Biochemist: How does a nanobody grip a helical surface where acids and bases lie among aromatic and aliphatic side chains? That is the problem posed by this HTH arsR-type domain-containing protein from a Candidatus Lokiarchaeota archaeon.

The target sequence is: MNHKEEEYNVEDLLGSRARVKILKVLAYEGELNISSIIKKANLNHKNALKHLQFLKKVNLVQQKNFGRIKIFRYKKENVKAKSFKHFLEIWENL

The starting nanobody is: QVQLVESGGGLVQPGGSLRLSCVASGFTRSSGATNWFRQAPGKEREFVAGVLTSDGTAYYADSVKGRFTVSRDDAKNTVYLQMNSLKPEDTGVYYCKRRPYIDSPPLWGQGTQVTVSS

In silico complex, binder last:
């Protein structure tokens, strides 16, 4: 049986403080390697990787591999990702 | 070293127009927004209009929709507020506000006076 990609509501996306920090950092920076994400979000490697895998699964983040280097890109072309970035930029700057 | 400077205020009759400028220096290109606020004597600062750094999306307070337009010139690091059909209630000091980077304290300009009197 094939299952479509995991469905989620906004509360599923935003239900973790750590995940929201990663989303904010990537939405503002565009793309970062894992070390930069860990530093900017103040997370450990395992915790950051867990949330990044979720964000990949729901199509908000793309992982790019260059040999051993992993780069994570905010998928601004995705309508949900674009909407969240707009919300963030308006809300955090009023 | 970062700075915001407003200009373009003045005295104008009701129905008139003014164009305000907000020049940013020391900012790098980043996500975020530049927002215009105004403050009338004896009142709190209120949001007027804003524009996103990333794609130029503009948004407005209901009281100014259709009369004011926000635009930007990225080459000059400048955001403009075109104010048309001005009313006496638009009188106040106009400020631009921007954060230099994510989660930083906001930076305010010094303000520019707009006076609409009949």
């Amino acid at each position: 049986m094939n299952h479509k990609e995991e469905e989620y509501n906004v509360e599923d996306l935003l239900g973790s403080r750590a995940r929201v920090k990663i989303l904010k950092v990537l939405a503002y920076e565009g793309e970062l390697n894992i070390s930069s994400i860990i530093k900017k979000a103040n997370l450990n490697h395992k915790n950051a990787l867990k949330h990044l895998q979720f964000l990949k699964k729901v199509n908000l983040v793309q992982q790019k591999n260059f040999g051993r280097i992993k780069i994570f890109r905010y998928k601004k072309e995705n309508v949900k990702a674009k909407s969240f970035k707009h919300f963030l930029e308006i809300w955090e700057n009023l | 070293q970062v700075q915001l400077v407003e200009s373009g205020g003045g005295l104008v009759q009701p129905g008139g127009s003014l164009r305000l400028s907000c020049v940013a220096s020391g900012f790098t290109r980043s996500s975020g927004a530049t927002n215009w606020f105004r403050q009338a004597p004896g009142k709190e600062r209120e949001f007027v209009a804003g524009v996103l750094t990333s794609d130029g999306t503009a948004y407005y307070a209901d009281s100014v929709k259709g009369r004011f337009t926000v635009s930007r010139d990225d080459a000059k690091n400048t955001v403009y507020l075109q104010m048309n059909s001005l009313k006496p209630e638009d009188t106040g000091v106009y400020y631009c506000k921007r954060r230099p980077y994510i989660d930083s304290p906001p930076l305010w300009g010094q303000g520019t006076q707009v006076t609409v009197s009949s």

Structural biologist: Every structure and binding effect here is a prediction, and none is an experimental result. Numbering runs sequentially along each chain, with no antibody scheme. The site includes the target's helical Lys24, Val25 and Tyr28, and a stretch from Lys82 to the terminal Leu94. Each round alters the nanobody and is compared with the working design, the best so far.

Biochemist: Take Gly32Ala, in CDR1. The glycine's backbone hydrogen-bonds to the target's Glu89.

Structural biologist: The modelled interaction is about the same. Alanine rests against Glu89 in place of that bond, and the binder's Arg99 gains a hydrogen bond to the target's Asn93. These may offset each other, and glycine stays.

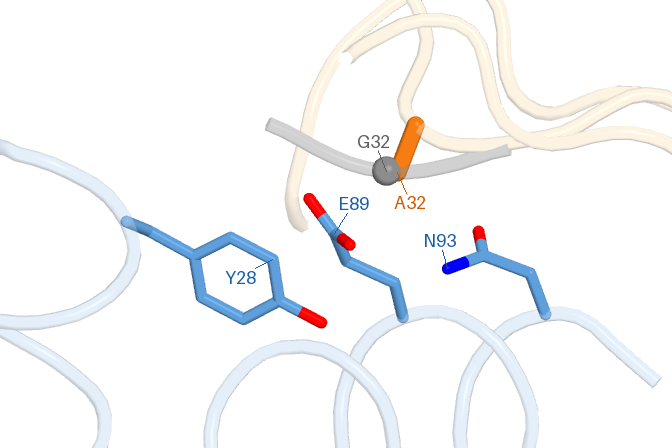
Gly32Ala beside target Tyr28, Glu89 and Asn93, with the old side chain gray, the new one orange and target residues blue. Here and below, any dashes link polar atoms that lie close in one sampled model; a bond that most other predictions lack is treated as absent in the text.

Biochemist: What about Tyr59Phe, where the CDR2 tyrosine lies against the target's Ile90?

Structural biologist: It underperforms in silico, with no reliable placement on the target. The missing hydroxyl evidently matters, though the Ile90 contact doesn't explain why. Tyrosine is retained.

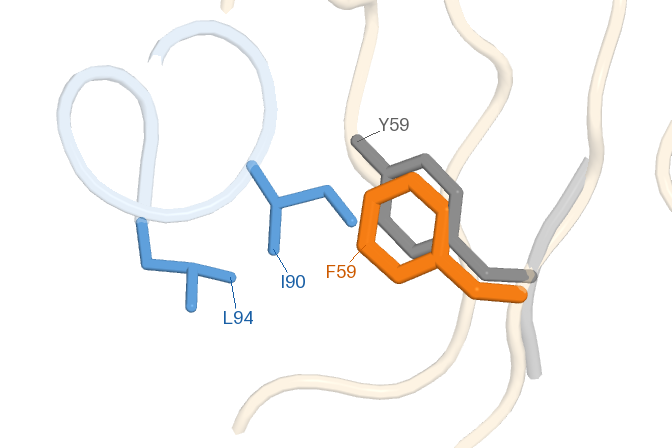
Tyr59Phe with target Ile90 and Leu94.

Biochemist: Ala33 in CDR1 sits against the target's Asn93. How does Ala33Thr fare?

Structural biologist: The modelled interaction gets much weaker, and the binding geometry becomes uncertain. A branched side chain probably needs more room than is available, so the change is dropped.

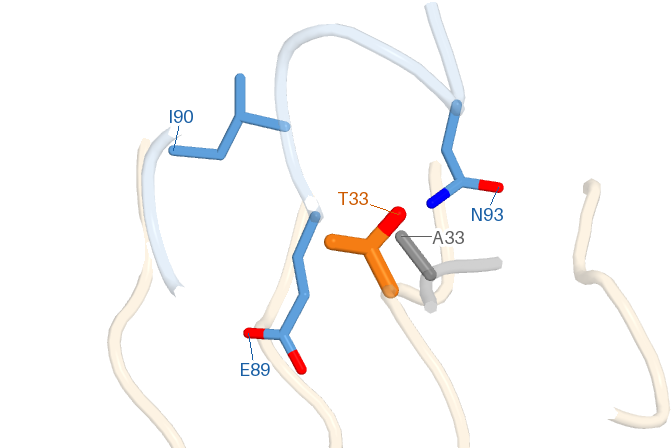
Ala33Thr near target Glu89, Ile90 and Asn93.

Biochemist: And Asp55Tyr? That CDR2 aspartate hydrogen-bonds to the target's His86.

Structural biologist: It underperforms badly in silico, and no dependable complex emerges. Tyrosine removes a compact acid from a basic neighborhood and adds bulk, either of which could hurt. Aspartate stays.

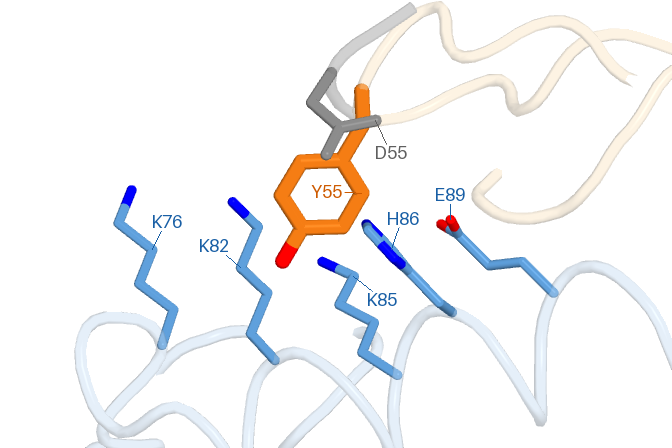
Asp55Tyr among target Lys82, Lys85 and His86.

Biochemist: Ser31 in CDR1 touches the target's Tyr28 and hydrogen-bonds to its backbone and to Lys85. What does Ser31Val do?

Structural biologist: The design holds roughly level in silico. Valine keeps the Tyr28 packing without the hydrogen bonds, suggesting that a small nonpolar group can compensate for them. With no gain, serine remains.

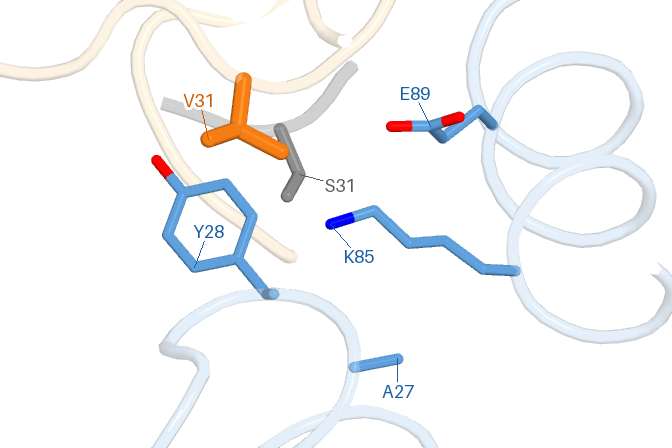
Ser31Val beside target Tyr28, Lys85 and Glu89.

Biochemist: Now Ala33Arg, at the alanine that meets the target's Asn93.

Structural biologist: The modelled interaction weakens sharply, leaving no trustworthy pose. Arginine might in principle pair with the target's nearby Glu89, but as with threonine, space seems to be the limit. Alanine stays.

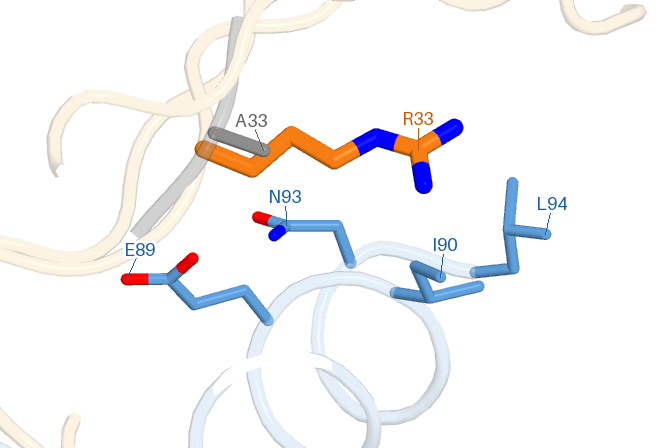
Ala33Arg with target Glu89, Asn93 and Leu94.

Biochemist: In CDR3, Ile102 packs against the target's Lys24 and Tyr28. What happens with Ile102Met?

Structural biologist: It outperforms the starting nanobody in silico and becomes the working design. Methionine keeps those partners and also reaches Val25. Its longer, flexible chain probably fits better along the patch formed by the valine, the ring and the lysine's hydrocarbon stem.

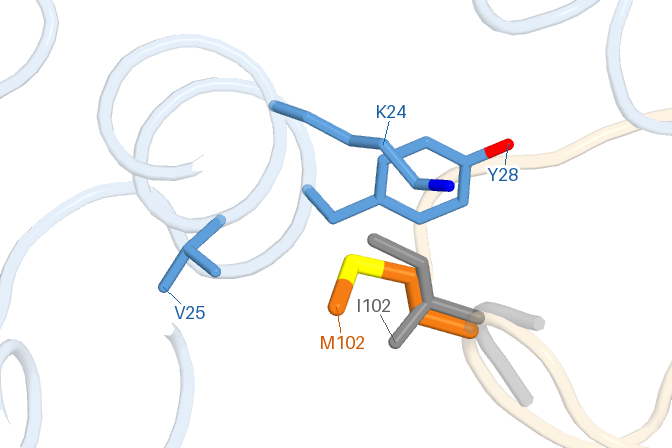
Ile102Met against target Lys24, Val25 and Tyr28.

Biochemist: Ser54Phe replaces a CDR2 serine that hydrogen-bonds to the target's Glu89. What follows?

Structural biologist: The modelled interaction gets stronger, and Phe54 is carried forward. The hydrogen bond goes, but the ring lies against the target's Lys85 and His86. The binder's Leu52 now also touches Ile90, and its Asp55 forms a salt bridge with Lys82. Burying the ring likely repays the lost bond and helps seat the loop.

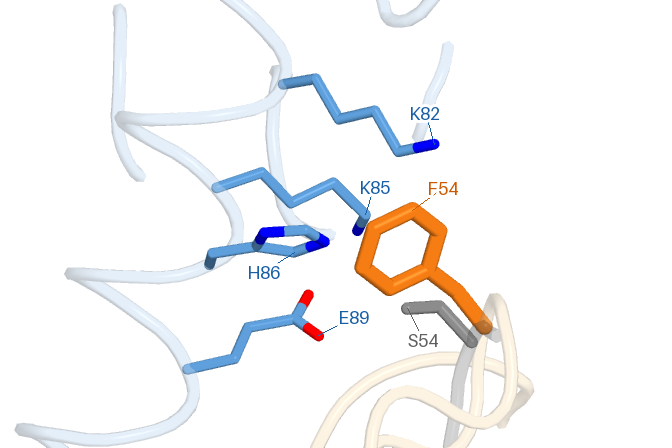
Ser54Phe with target Lys82, Lys85, His86 and Glu89.

Biochemist: Then Phe54Asp + Tyr59Arg, changing the rings that cover the target's Lys85, His86 and Ile90?

Structural biologist: The pair underperforms heavily in silico and is discarded. No convincing pose remains. Exchanging aromatic surfaces for charges plausibly strips away CDR2's packing, but I can't divide the blame.

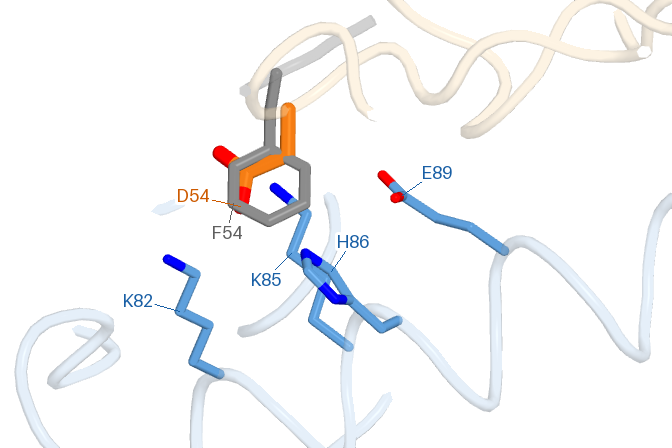
Phe54Asp near target Lys82, Lys85 and His86.

Biochemist: Consider Asn35His + Phe54Asn. Asn35 in CDR1 hydrogen-bonds to the backbone of the target's Asn93, while Phe54 covers Lys85 and His86.

Structural biologist: Here the modelled interaction is far weaker, and the nanobody can't be placed with confidence. Histidine may spoil the backbone bond, or asparagine may be a poor substitute for the ring. Neither change is kept.

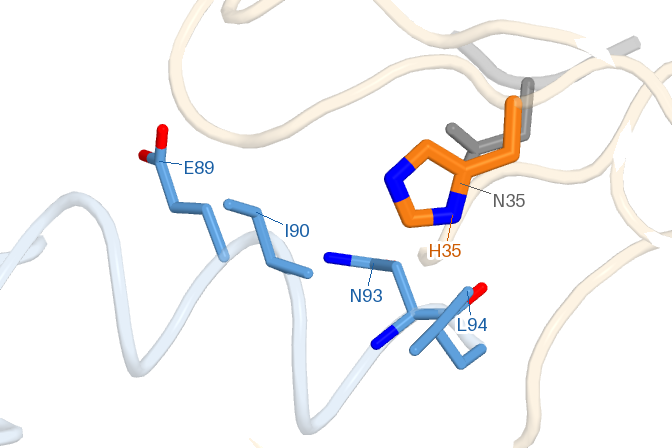
Asn35His near target Ile90, Asn93 and Leu94.

Biochemist: What of Arg29Ser + Thr53Ile? In the working design, Arg29 of CDR1 forms a salt bridge with the target's Glu29, and Thr53 of CDR2 has no lasting target contact.

Structural biologist: Together they outperform the working design in silico, so both are adopted. Neither new residue touches the target consistently, and the salt bridge is gone, so contacts don't explain the gain. Loop shape might, but neither change can be credited alone.

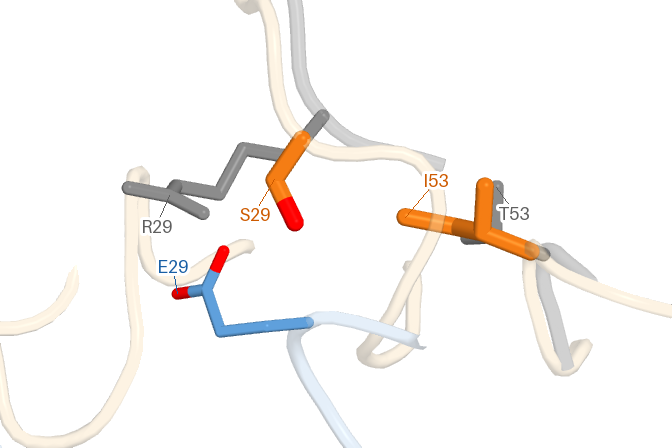
Arg29Ser + Thr53Ile with target Glu29.

Biochemist: Thr34 in CDR1 has no stable contact with the target. Does Thr34Met matter?

Structural biologist: The modelled interaction is essentially unchanged. Methionine finds no regular partner on the target either, which probably explains the tolerance. Threonine stays.

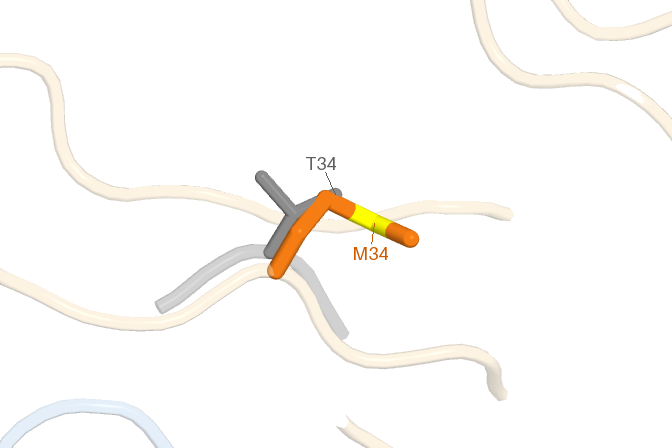
Thr34Met, with no target residue close enough to be drawn.

Biochemist: Ser31 still touches the target's Tyr28 and bonds to its backbone, to Lys85 and by now to Glu89. How about Ser31Phe?

Structural biologist: It underperforms by a wide margin in silico and is set aside. Phenylalanine touches Tyr28 but loses the hydrogen bonds. The binder's Arg99 gains contact with Asn93, while CDR2 loses the Leu52 contact with Ile90, the Phe54 contact with His86 and the Asp55 salt bridge. Since valine was tolerated without those hydrogen bonds, bulk is the likelier cause.

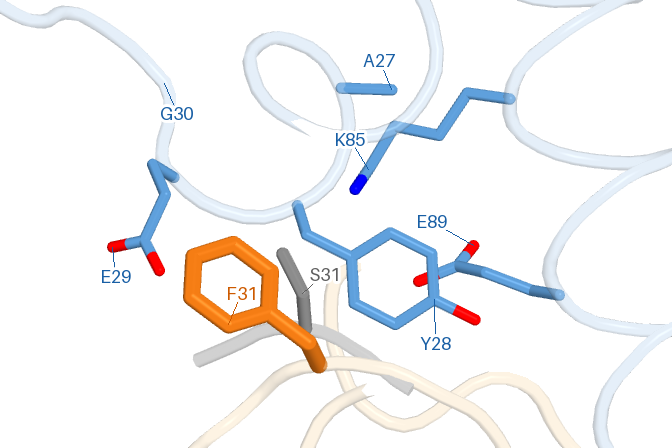
Ser31Phe beside target Tyr28, Lys85 and Glu89.

Biochemist: And Gly32Asp, at the glycine whose backbone bonds to the target's Glu89?

Structural biologist: The modelled interaction gets considerably weaker, so glycine remains. Aspartate touches the target's Tyr28 and hydrogen-bonds to Asn93, but sits close to Glu89, a like charge. The binder's Ala33 and Ile53 gain backbone bonds to Glu89, while Ser31 loses its hold on Tyr28 and Lys85. Repulsion and extra size probably shift the loop in a way alanine did not.

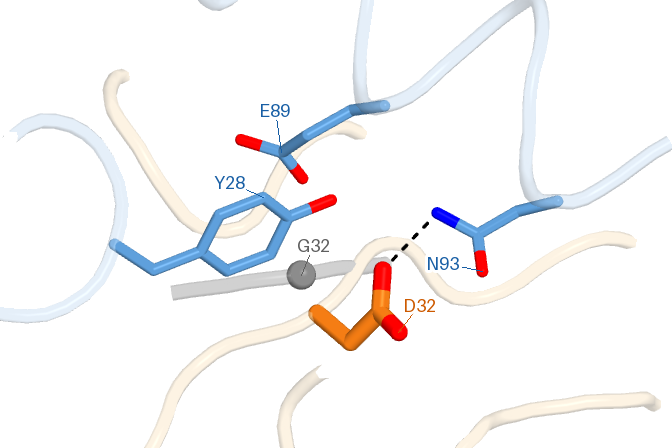
Gly32Asp among target Tyr28, Glu89 and Asn93.

Biochemist: What does Ser31Arg make of the serine's contacts with the target's Tyr28, Lys85 and Glu89?

Structural biologist: It underperforms severely in silico and isn't kept. Arginine packs and hydrogen-bonds with Tyr28, and the binder's Phe54 gains contact with Glu89. However, Met102 leaves the target's Lys24 and Val25, and Asp55 parts from Lys82. As with phenylalanine, a large residue here seems to dislodge other loops.

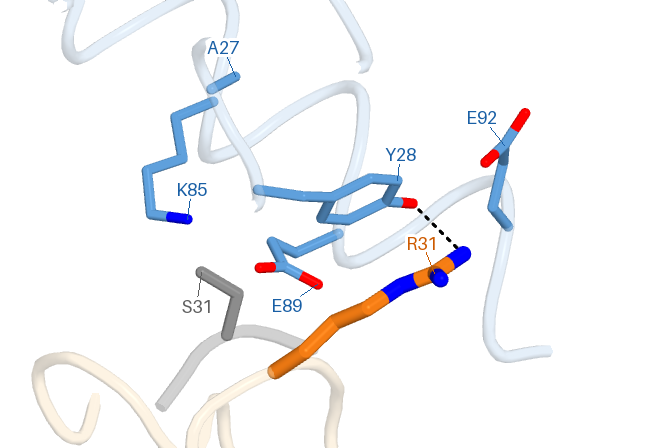
Ser31Arg with target Tyr28, Lys85, Glu89 and Glu92.

Biochemist: Take Gly32His + Asp55Tyr. The glycine bonds to the target's Glu89, and the aspartate to Lys82 and His86.

Structural biologist: A much weaker modelled interaction results, with no well-defined pose, and both changes are dropped. Asp55Tyr was already very damaging alone, so this says little about the histidine.

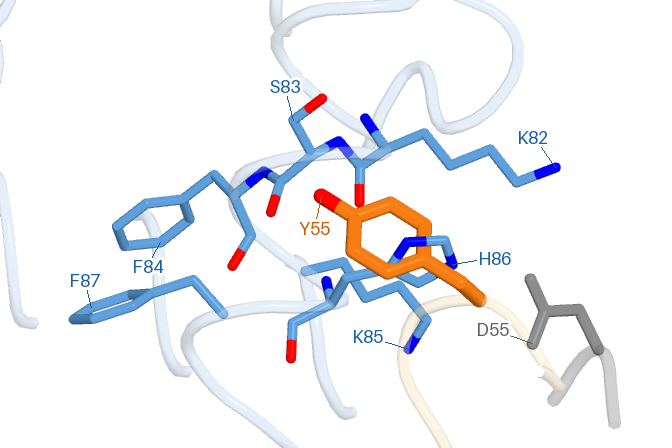
Asp55Tyr, with the variant laid onto the earlier design's pose, near target Lys82, Lys85 and His86.

Biochemist: Ala33 now only grazes the target's Glu89 and Asn93. How does Ala33Leu do?

Structural biologist: It greatly underperforms in silico, yielding no credible complex, so alanine stays. Polar, charged and nonpolar replacements have all done poorly, which points to size. A light contact need not mean spare room.

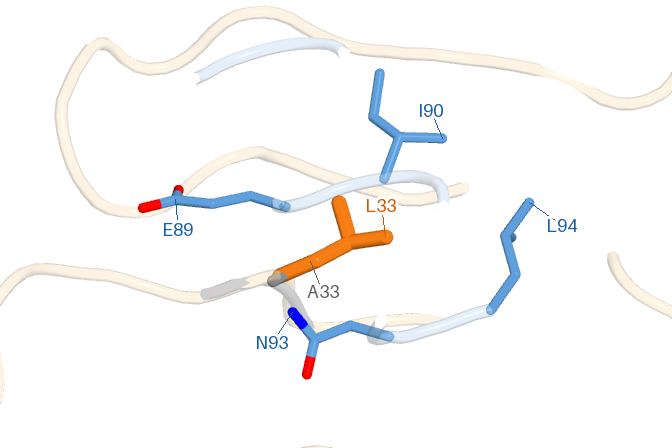
Ala33Leu near target Glu89, Ile90 and Asn93.

Biochemist: What about Phe54Tyr + Met102Tyr? The phenylalanine lies on the target's Lys85 and His86, the methionine on Lys24, Val25 and Tyr28.

Structural biologist: The modelled interaction gets far weaker, and neither is adopted. Tyr54 keeps its packing, adds the target's Glu89 and hydrogen-bonds to His86. Tyr102 keeps Tyr28 and bonds to Glu29, but loses Lys24 and Val25. The binder's Ser31 also loses its hydrogen bonds. The new polar contacts apparently don't repay these losses, though neither change is isolated.

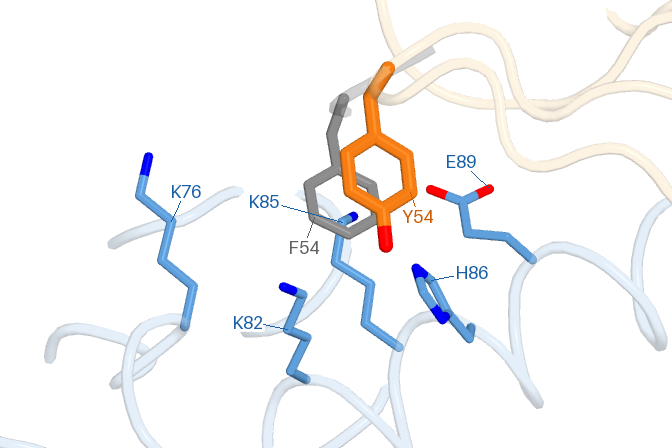
Phe54Tyr beside target Lys85, His86 and Glu89.

Biochemist: And Asp55Arg, where the aspartate pairs with the target's Lys82 and hydrogen-bonds to His86?

Structural biologist: It underperforms drastically in silico, with no settled pose, and aspartate is retained. Arginine brings positive charge to a basic patch. Together with the tyrosine result, that suggests a short acid suits this position.

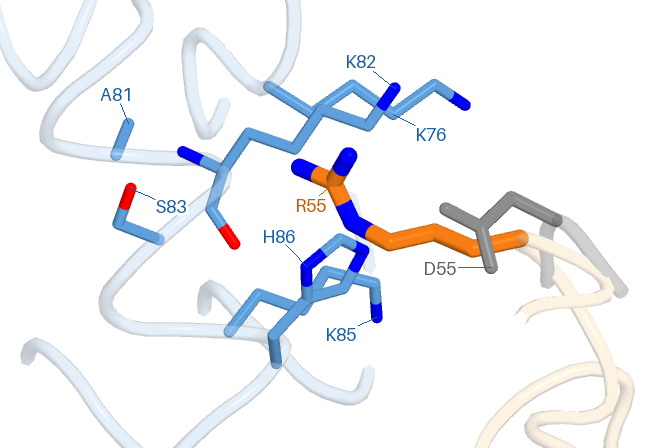
Asp55Arg, with the variant laid onto the earlier design's pose, near target Lys82, Lys85 and His86.

Biochemist: Which design comes out best overall?

Structural biologist: The one carrying Arg29Ser + Thr53Ile + Ser54Phe + Ile102Met. It far outperforms the start in silico, although its predicted interface is only moderately confident.

Its sequence is: QVQLVESGGGLVQPGGSLRLSCVASGFTSSSGATNWFRQAPGKEREFVAGVLIFDGTAYYADSVKGRFTVSRDDAKNTVYLQMNSLKPEDTGVYYCKRRPYMDSPPLWGQGTQVTVSS

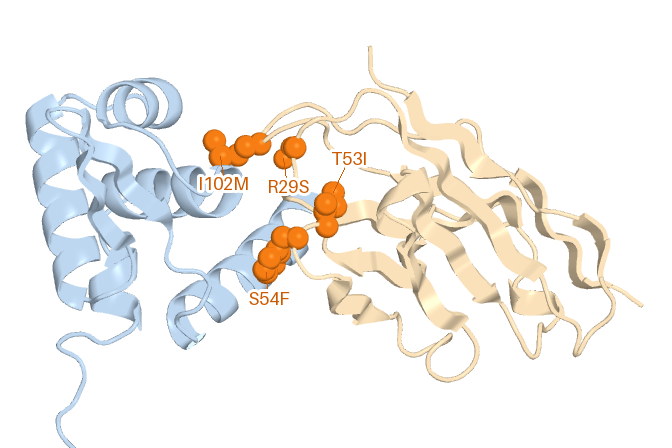
The whole final complex, with the target pale blue, the binder pale orange and side chains that differ from the start as orange spheres.

Biochemist: So what does this target want from a binder?

Structural biologist: The predictions favor nonpolar packing bordered by compact polar contacts. That means flexible Met102 over the target's Lys24, Val25 and Tyr28, aromatic Phe54 over Lys85 and His86, and acidic Asp55 facing Lys82. The binder's Leu52 and Tyr59 cover Ile90, with tyrosine preferred to phenylalanine. Ser29 and Ile53 are favored as a pair, for unclear reasons.

The binder's Asn35, Lys97 and Arg99 hydrogen-bond to the target's terminal backbone, Phe47 meets Leu94, and Asp103 pairs with Lys24, though none is tested alone.

In CDR1, the predictions favor small residues: serine or valine at 31, glycine or alanine at 32, and alanine at 33. They argue against bulk at 31 or 33, an acid at 32 beside the target's Glu89, a large or basic residue at 55, and new hydrogen bonds that come at the expense of existing packing.